# Designing a nanobody against ribosome-binding factor A

A phenylalanine at the start of a short strand, with helices on either side, marks our site on ribosome-binding factor A from Nitrospirota. Every structure and binding outcome you will meet here is computed, and none is measured.

Here is the target: MSFAVQEYKRTNRIGDQIKMEVADILTTKIRDPRIGFVTVTSVEVSDDLKHAKIFVTVQKDQDAKQAFMGLRKATGFVRAELSRRLQIRRVPEVAFLPDESTEKISHILDLLDRIEKEKR

And here is our starting binder, a nanobody: QVQLQESGGGLVQAGGSLTLSCAVSGLIFRLKYMGWFRQAPGKEREFVAAINVRRGSTYYTDSVKGRFTISRDNAKNTVFLQMNSLKPEDTAVYYCAAVFEFPNDYTGLGILLNYWGQGTQVTVSS

Folding the sequences together gives this model.
């Protein structure tokens, strides 16, 4: 899928803003220790702007069940923070979902960096 | 707001060289990794090379070691992949990737965001 084509749709622009804002909210406003070392891989916003799916992967050596329990508990707070940050009339309902795709970019890069440090 | 722009792909004879570039805009102070992946027809996207932009450490898949070099521009948020001694099996769409980190001082475990470029075709003829 072309980056240029998706960049100009309103739902894609809102989705990208949600992606960045959610990372900030989860790291600066939430103190739940179950939420850690996750990658937000994509955000899908429905065409009617009523729903936002936030796809997440969790590092293999982390407790994914606990991470998703923390994310589910945080959903209401995240939506409330998004309403303050997004300049839209209706803030989407938010759901955190596991990314079941094969995308492993951040895990591969982080693993390689860790291996390099251990070889020193 | 984050944008990745690749350039430099094209057609080259075996044994030749190409330089790919990828410029990143948006969230620059959060940028942690940049790298290159490639996908040949009918195959899975595979890792090629990466750089930790904060530490300067570089990593390469075995099949490109000694032939490819990843580097970055100190003044700009652009990474380069210098590809030398190209082989027909290097033919693929090459994707730039960027990883951003939001640190969490409370847990010590940050949140990562990943982005892909749209890809640039490299074709190596024999």
């Amino acid at each position: 899928m072309s980056f240029a084509v998706q960049e100009y749709k309103r739902t894609n622009r809102i989705g990208d803003q949600i992606k960045m804002e959610v990372a900030d909210i989860l790291t600066t406003k939430i103190r739940d220790p179950r939420i850690g070392f996750v990658t937000v891989t994509s955000v899908e916003v429905s065409d009617d702007l009523k729903h936002a799916k936030i796809f997440v992967t969790v590092q293999k050596d982390q407790d994914a069940k606990q991470a998703f329990m923390g994310l589910r508990k945080a959903t209401g707070f995240v939506r409330a923070e998004l309403s303050r940050r997004l300049q839209i009339r209706r803030v989407p309902e938010v759901a955190f979902l596991p990314d079941e795709s094969t995308e492993k970019i951040s895990h591969i890069l982080d693993l390689l960096d860790r291996i390099e440090k251990e070889k020193r | 707001q984050v944008q990745l722009q690749e350039s430099g792909g094209g057609l080259v004879q075996a044994g030749g060289s190409l330089t790919l570039s990828c410029a990143v805009s948006g969230l620059i102070f959060r940028l942690k990794y940049m790298g290159w992946f490639r996908q040949a027809p009918g195959k899975e996207r595979e890792f090629v090379a990466a750089i930790n932009v904060r530490r300067g450490s570089t990593y390469y898949t075995d099949s490109v070691k000694g032939r490819f070099t990843i580097s970055r521009d100190n003044a700009k948020n652009t990474v380069f992949l210098q590809m030398n001694s190209l082989k027909p099996e290097d033919t693929a769409v090459y994707y730039c990737a960027a990883v951003f980190e939001f640190p969490n001082d409370y847990t010590g475990l940050g949140i990562l965001l990943n982005y892909w470029g749209q890809g640039t075709q490299v074709t190596v003829s024999s």

Numbering runs sequentially along each chain, with no antibody scheme.

Round 1. We begin with Asn52→Arg + Ser57→Ala + Leu113→Phe. In CDR2, Asn52 has no lasting contact and Ser57 grazes target Glu116, while Leu113 in CDR3 nestles among target Lys19, Met20, Ala23 and Val40. This variant is predicted to lose a great deal of affinity. It cannot be placed reliably on the target. Phenylalanine may crowd the leucine's niche, but any of the swaps could be responsible.

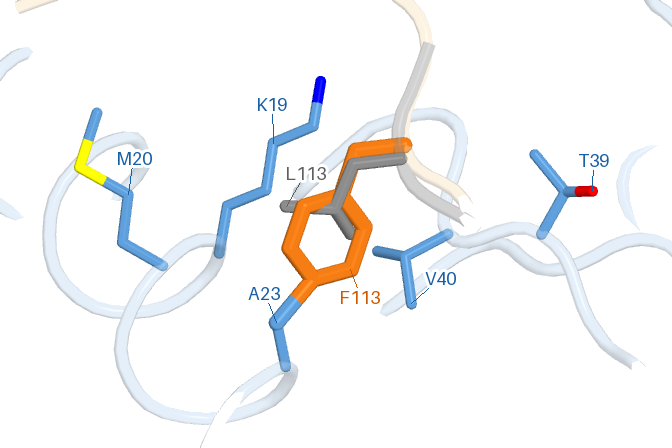
Leu113→Phe, with the old side chain gray, the new one orange, and target Lys19, Met20, Ala23 and Val40 blue. These views use one predicted model apiece and draw its polar contacts as dashes; the discussion ignores those that don't recur across predictions.

Round 2. Next comes Tyr33→Leu in CDR1, where the tyrosine rests against target Leu109 and Asp113. With it, the modelled binder holds the target less firmly. The leucine only brushes target Leu112 and the binder shifts, suggesting that the shorter side chain cannot replace the ring's packing. We keep the starting design.

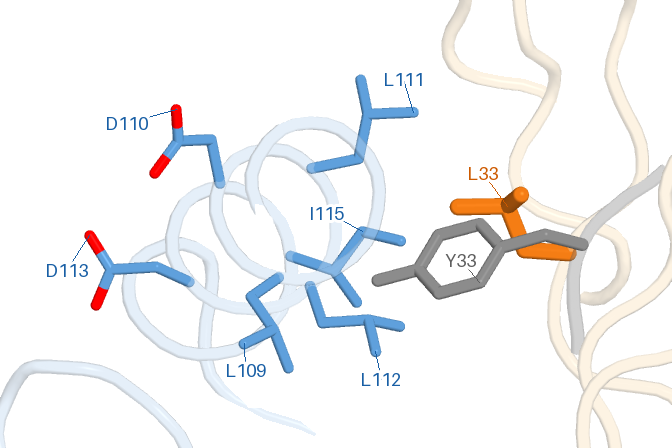
Tyr33→Leu beside target Leu109, Leu112 and Asp113.

Round 3. In CDR3 we try Tyr106→Ala + Leu109→Ser + Asn114→Leu. Tyr106 touches target Arg31, binder Leu109 covers target Gly36 and Phe37, and Asn114 touches target Ile105 while its backbone bonds to target Lys19. The binder is expected to bind more tightly, making this the best design so far. It settles into a new position, with Ala106 still against Arg31 and Ser109 hydrogen-bonded to the Gly36 backbone. Leu114 keeps the Lys19 bond, meets target Thr41 and pairs backbones with target Val40. Binder Asn104 and Gly110 also gain bonds to the backbones of target Ile30 and Val38. Closer pairing with the strand probably helps, though we cannot credit any one swap.

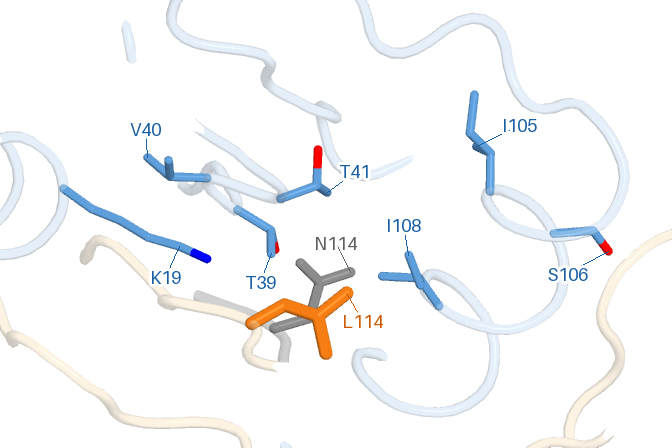
Asn114→Leu with target Lys19, Val40, Thr41 and Ile105.

Round 4. On that design we test Asn52→Arg + Tyr59→Arg, at CDR2 positions that now make no consistent contact. The pair is predicted to weaken binding sharply. Arg52 grazes target Glu116 and Arg59 reaches target Leu111, but CDR3 loses its links to target Ile30, Arg31 and Gly36. Arg52 also featured in round 1, which makes it a suspect, although it is never tested alone.

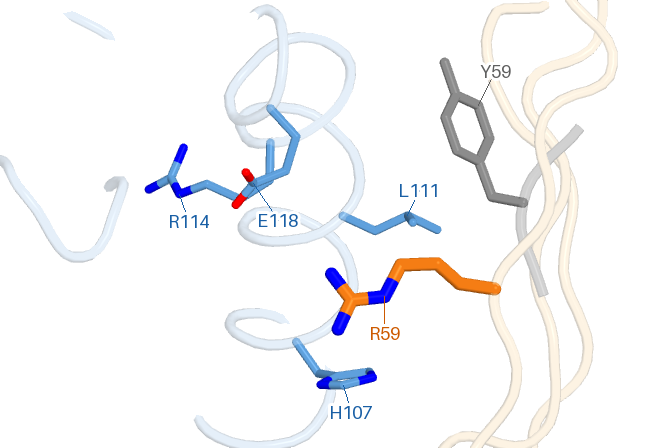
Tyr59→Arg near target His107, Leu111 and Arg114.

Round 5. Consider Ile111→Tyr + Leu112→Val. Ile111 sits against target Ala23, Leu26 and Thr27, while binder Leu112 lies over target Thr39 and pairs backbones with target Val38 and Val40. What these swaps produce is far weaker predicted binding. No dependable arrangement emerges for us to inspect. One plausible reading is that tyrosine is too large and polar for the isoleucine's hollow.

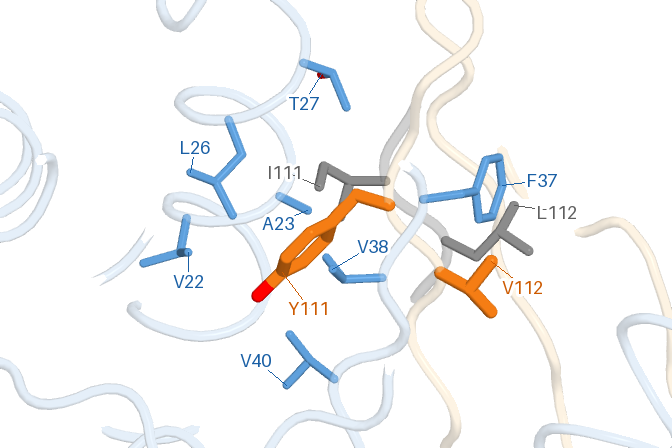
Ile111→Tyr + Leu112→Val with target Ala23, Leu26, Thr27, Val38 and Val40.

Round 6. Now take Arg55→Gln + Tyr59→Phe, where neither original residue steadily engages the target. This variant is predicted to keep roughly the same affinity, and we do not carry it forward. Gln55 skims target Glu116, and Phe59 leans on target Leu112 and Ile115. Apparently this extra packing brings little net benefit.

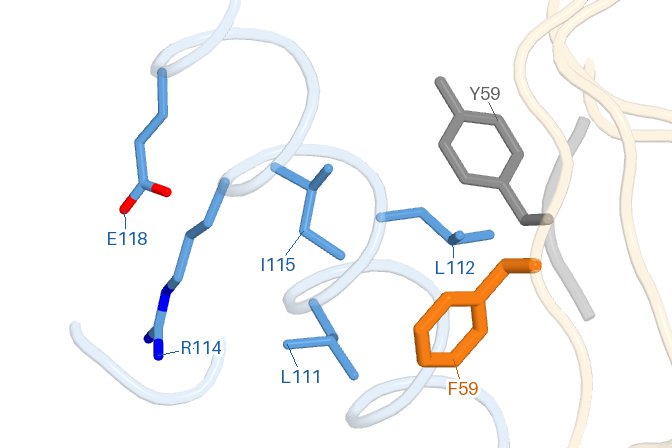
Tyr59→Phe beside target Leu111, Leu112 and Ile115.

Round 7. Tyr33→His + Ser57→Thr also changes residues with no regular partner in the best design so far. With them, the modelled binder holds the target less firmly. His33 hydrogen-bonds to target Asp113, and Thr57 brushes target Glu116. These contacts do not explain the loss, though an exposed hydrogen bond often gains little over bonding to water.

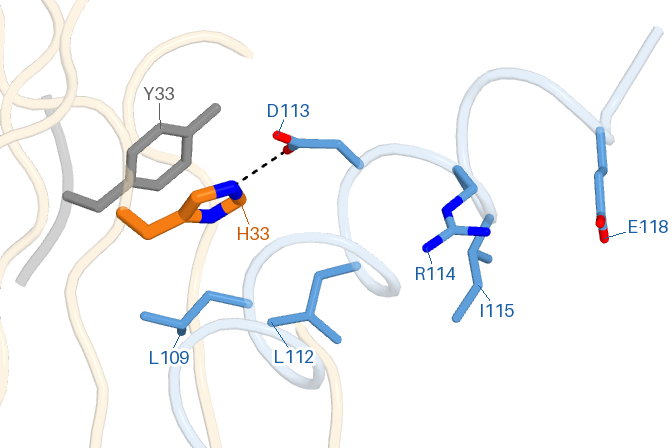
Tyr33→His with target Leu109, Leu112 and Asp113.

Round 8. We turn to binder Leu112→Phe, where the leucine covers target Thr39 and pairs backbones with target Val38 and Val40. With this swap, the binder is expected to bind more tightly, and it becomes the best design so far. Phenylalanine keeps the same partners, so the contacts alone do not explain the gain. Perhaps its broad ring covers the strand more fully.

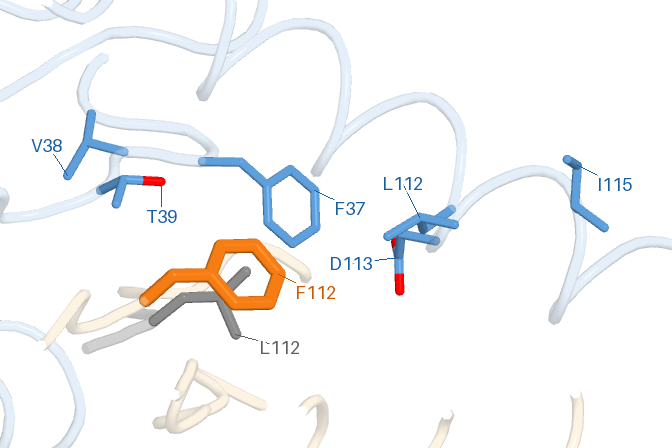
Binder Leu112→Phe with target Phe37, Val38, Thr39 and Leu112.

Round 9. We follow with Tyr33→Arg + Ser57→Ile + Leu114→Val. Tyr33 now bonds to the backbones of target Leu112 and Asp113 and touches target Glu116, to which Ser57 hydrogen-bonds. Leu114 engages target Lys19, Val40 and Thr41. These swaps are predicted to weaken binding greatly. Arg33 forms salt bridges with Asp113 and Glu116, and Ile57 meets target Lys119, but binder Arg55 loses its bridge to Glu116. Val114 retains only the Lys19 bond, so the new charge pairs may fail to compensate for a looser grip on the strand.

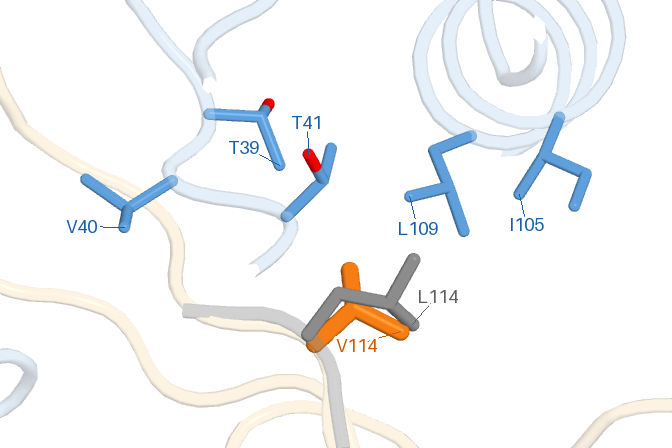
Leu114→Val near target Thr39, Val40 and Thr41.

Round 10. Here we have Tyr59→Arg + Val99→Ile. Tyr59 currently lies against target Leu112 and Ile115 and hydrogen-bonds to target Glu116, while Val99 in CDR3 touches target Leu109. What the pair produces is tighter predicted binding, and we keep both swaps. Arg59 rests on target Leu111, close to the like charge of target Arg114, and Ile99 has no lasting contact. Nothing there accounts for the gain, but it does strengthen our suspicion of Arg52 in round 4.

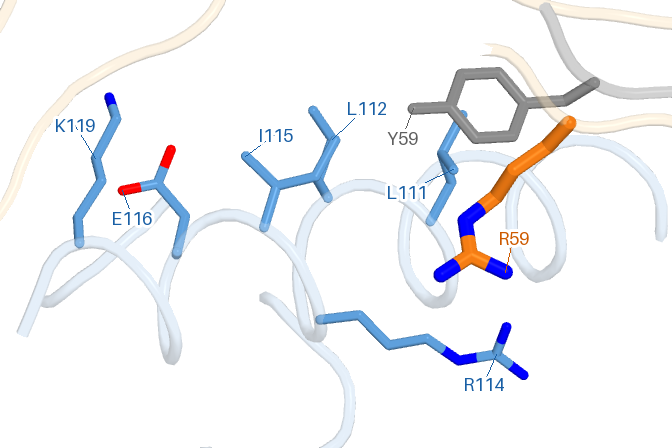
Tyr59→Arg among target Leu111, Leu112, Arg114 and Glu116.

Round 11. From there we try Ile99→Phe + Phe102→Val. Ile99 has no steady partner, whereas Phe102 in CDR3 spans target Ala23, Asp24 and Thr27. This variant is predicted to lose much of its affinity. The binder shifts, and Phe99 finds target Ile105 and Leu109, but Val102 reaches only Thr27. Links to target Leu26 and Arg31 also disappear. Either the missing ring or the added one could be unseating the loop.

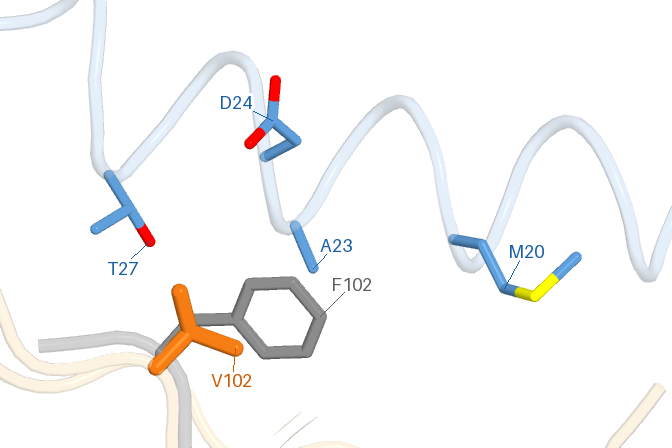
Phe102→Val beside target Ala23, Asp24 and Thr27.

Round 12. Next is Tyr33→Asp + Leu113→Ile + Tyr115→Met. Tyr33 touches target Leu112 and Ile115, Leu113 occupies its original niche, and Tyr115 in CDR3 lies along target Lys19 and hydrogen-bonds to target Asp16. With these swaps, the modelled binder holds the target less firmly. Asp33 hardly reaches the target, Ile113 loses target Ala23, and Met115 adds target Met20 but gives up the hydrogen bond. Each loss could contribute.

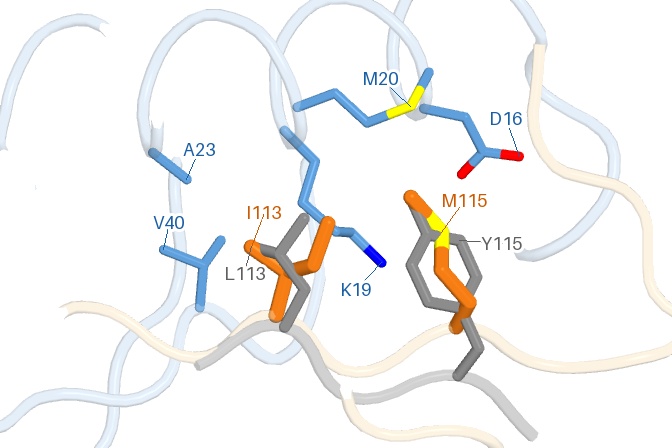
Leu113→Ile + Tyr115→Met with target Asp16, Lys19, Met20 and Ala23.

Round 13. Now consider Ser109→Asp + Leu114→Asp. Ser109 bonds to the backbone of target Gly36, while Leu114 pairs with target Val40 and touches target Thr41 and Ile108. The binder is expected to bind much less tightly. Both aspartates still touch the target, but the Gly36 and Val40 bonds vanish, as do those made by binder Asn104. Partly burying negative charges probably carries a cost and disturbs the loop.

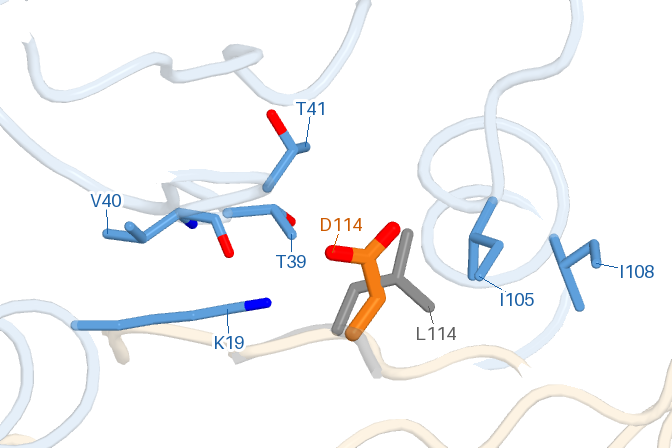
Leu114→Asp among target Lys19, Thr39, Val40, Thr41 and Ile108.

Round 14. We move to Asn104→Gln + Tyr115→His. Asn104 hydrogen-bonds to the backbones of target Leu26 and Ile30, and Tyr115 engages target Asp16 and Lys19. The pair is predicted to weaken binding severely. Both new residues make only glancing contact, and their hydrogen bonds are gone. Glutamine may be too long for its site, and histidine too short to reach Asp16.

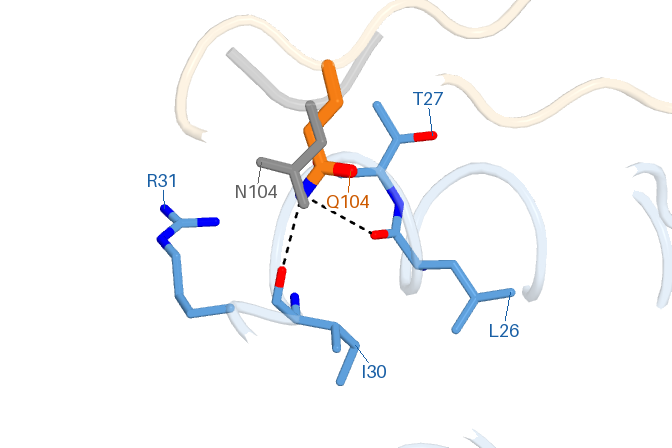
Asn104→Gln with target Leu26, Thr27, Ile30 and Arg31.

Round 15. Take Ser109→Ala, where the serine touches target Gly36 and bonds to its backbone. What this produces is essentially unaltered predicted binding, and serine stays. Alanine loses the hydrogen bond but touches both Gly36 and target Phe37. The bond therefore seems dispensable, and its loss alone is unlikely to explain round 13.

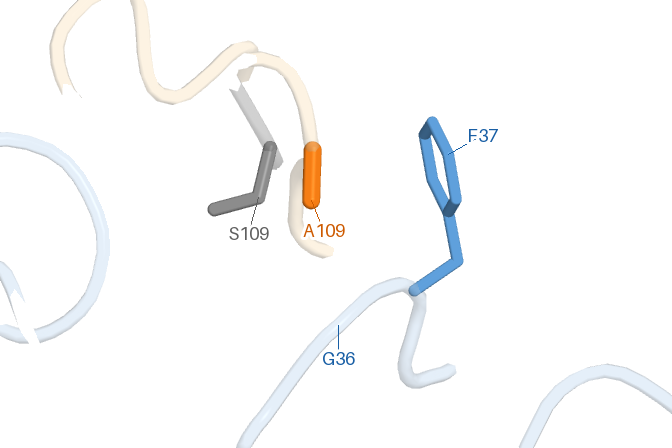
Ser109→Ala beside target Gly36 and Phe37.

Our best design overall is the one from round 10, carrying Tyr59→Arg + Val99→Ile + Tyr106→Ala + Leu109→Ser + Leu112→Phe + Asn114→Leu. It is predicted to bind far more tightly than the start, with a confidently modelled interface.

Here is its sequence: QVQLQESGGGLVQAGGSLTLSCAVSGLIFRLKYMGWFRQAPGKEREFVAAINVRRGSTRYTDSVKGRFTISRDNAKNTVFLQMNSLKPEDTAVYYCAAIFEFPNDATGSGIFLLYWGQGTQVTVSS

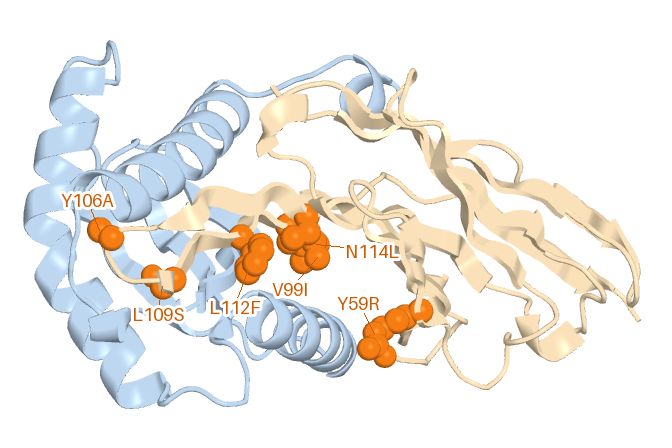
The whole complex, with the target pale blue, the binder pale orange and side chains that differ from the start as orange spheres.

So what does this target want? The predictions favor a CDR3 that lies along its strand, with the backbones of binder positions 110, 112 and 114 pairing with target Val38 and Val40. On the binder, phenylalanine at 112 is the only improvement isolated to a single swap. Mostly from combined swaps, we infer a preference for aliphatic Ile111, Leu113 and Leu114, an aromatic ring at 102, and hydrogen bonds of suitable reach from Asn104 and Tyr115. Position 109 accepts small, neutral serine or alanine. Outside that loop, tyrosine fares best at 33, while 59 is more permissive.

The predictions counsel against arginine at 52, larger rings at 111 or 113, and aspartate at 109 or 114, although none is tested alone. Above all, they favor preserving the strand pairing and the packing around it over adding polar contacts at the rim.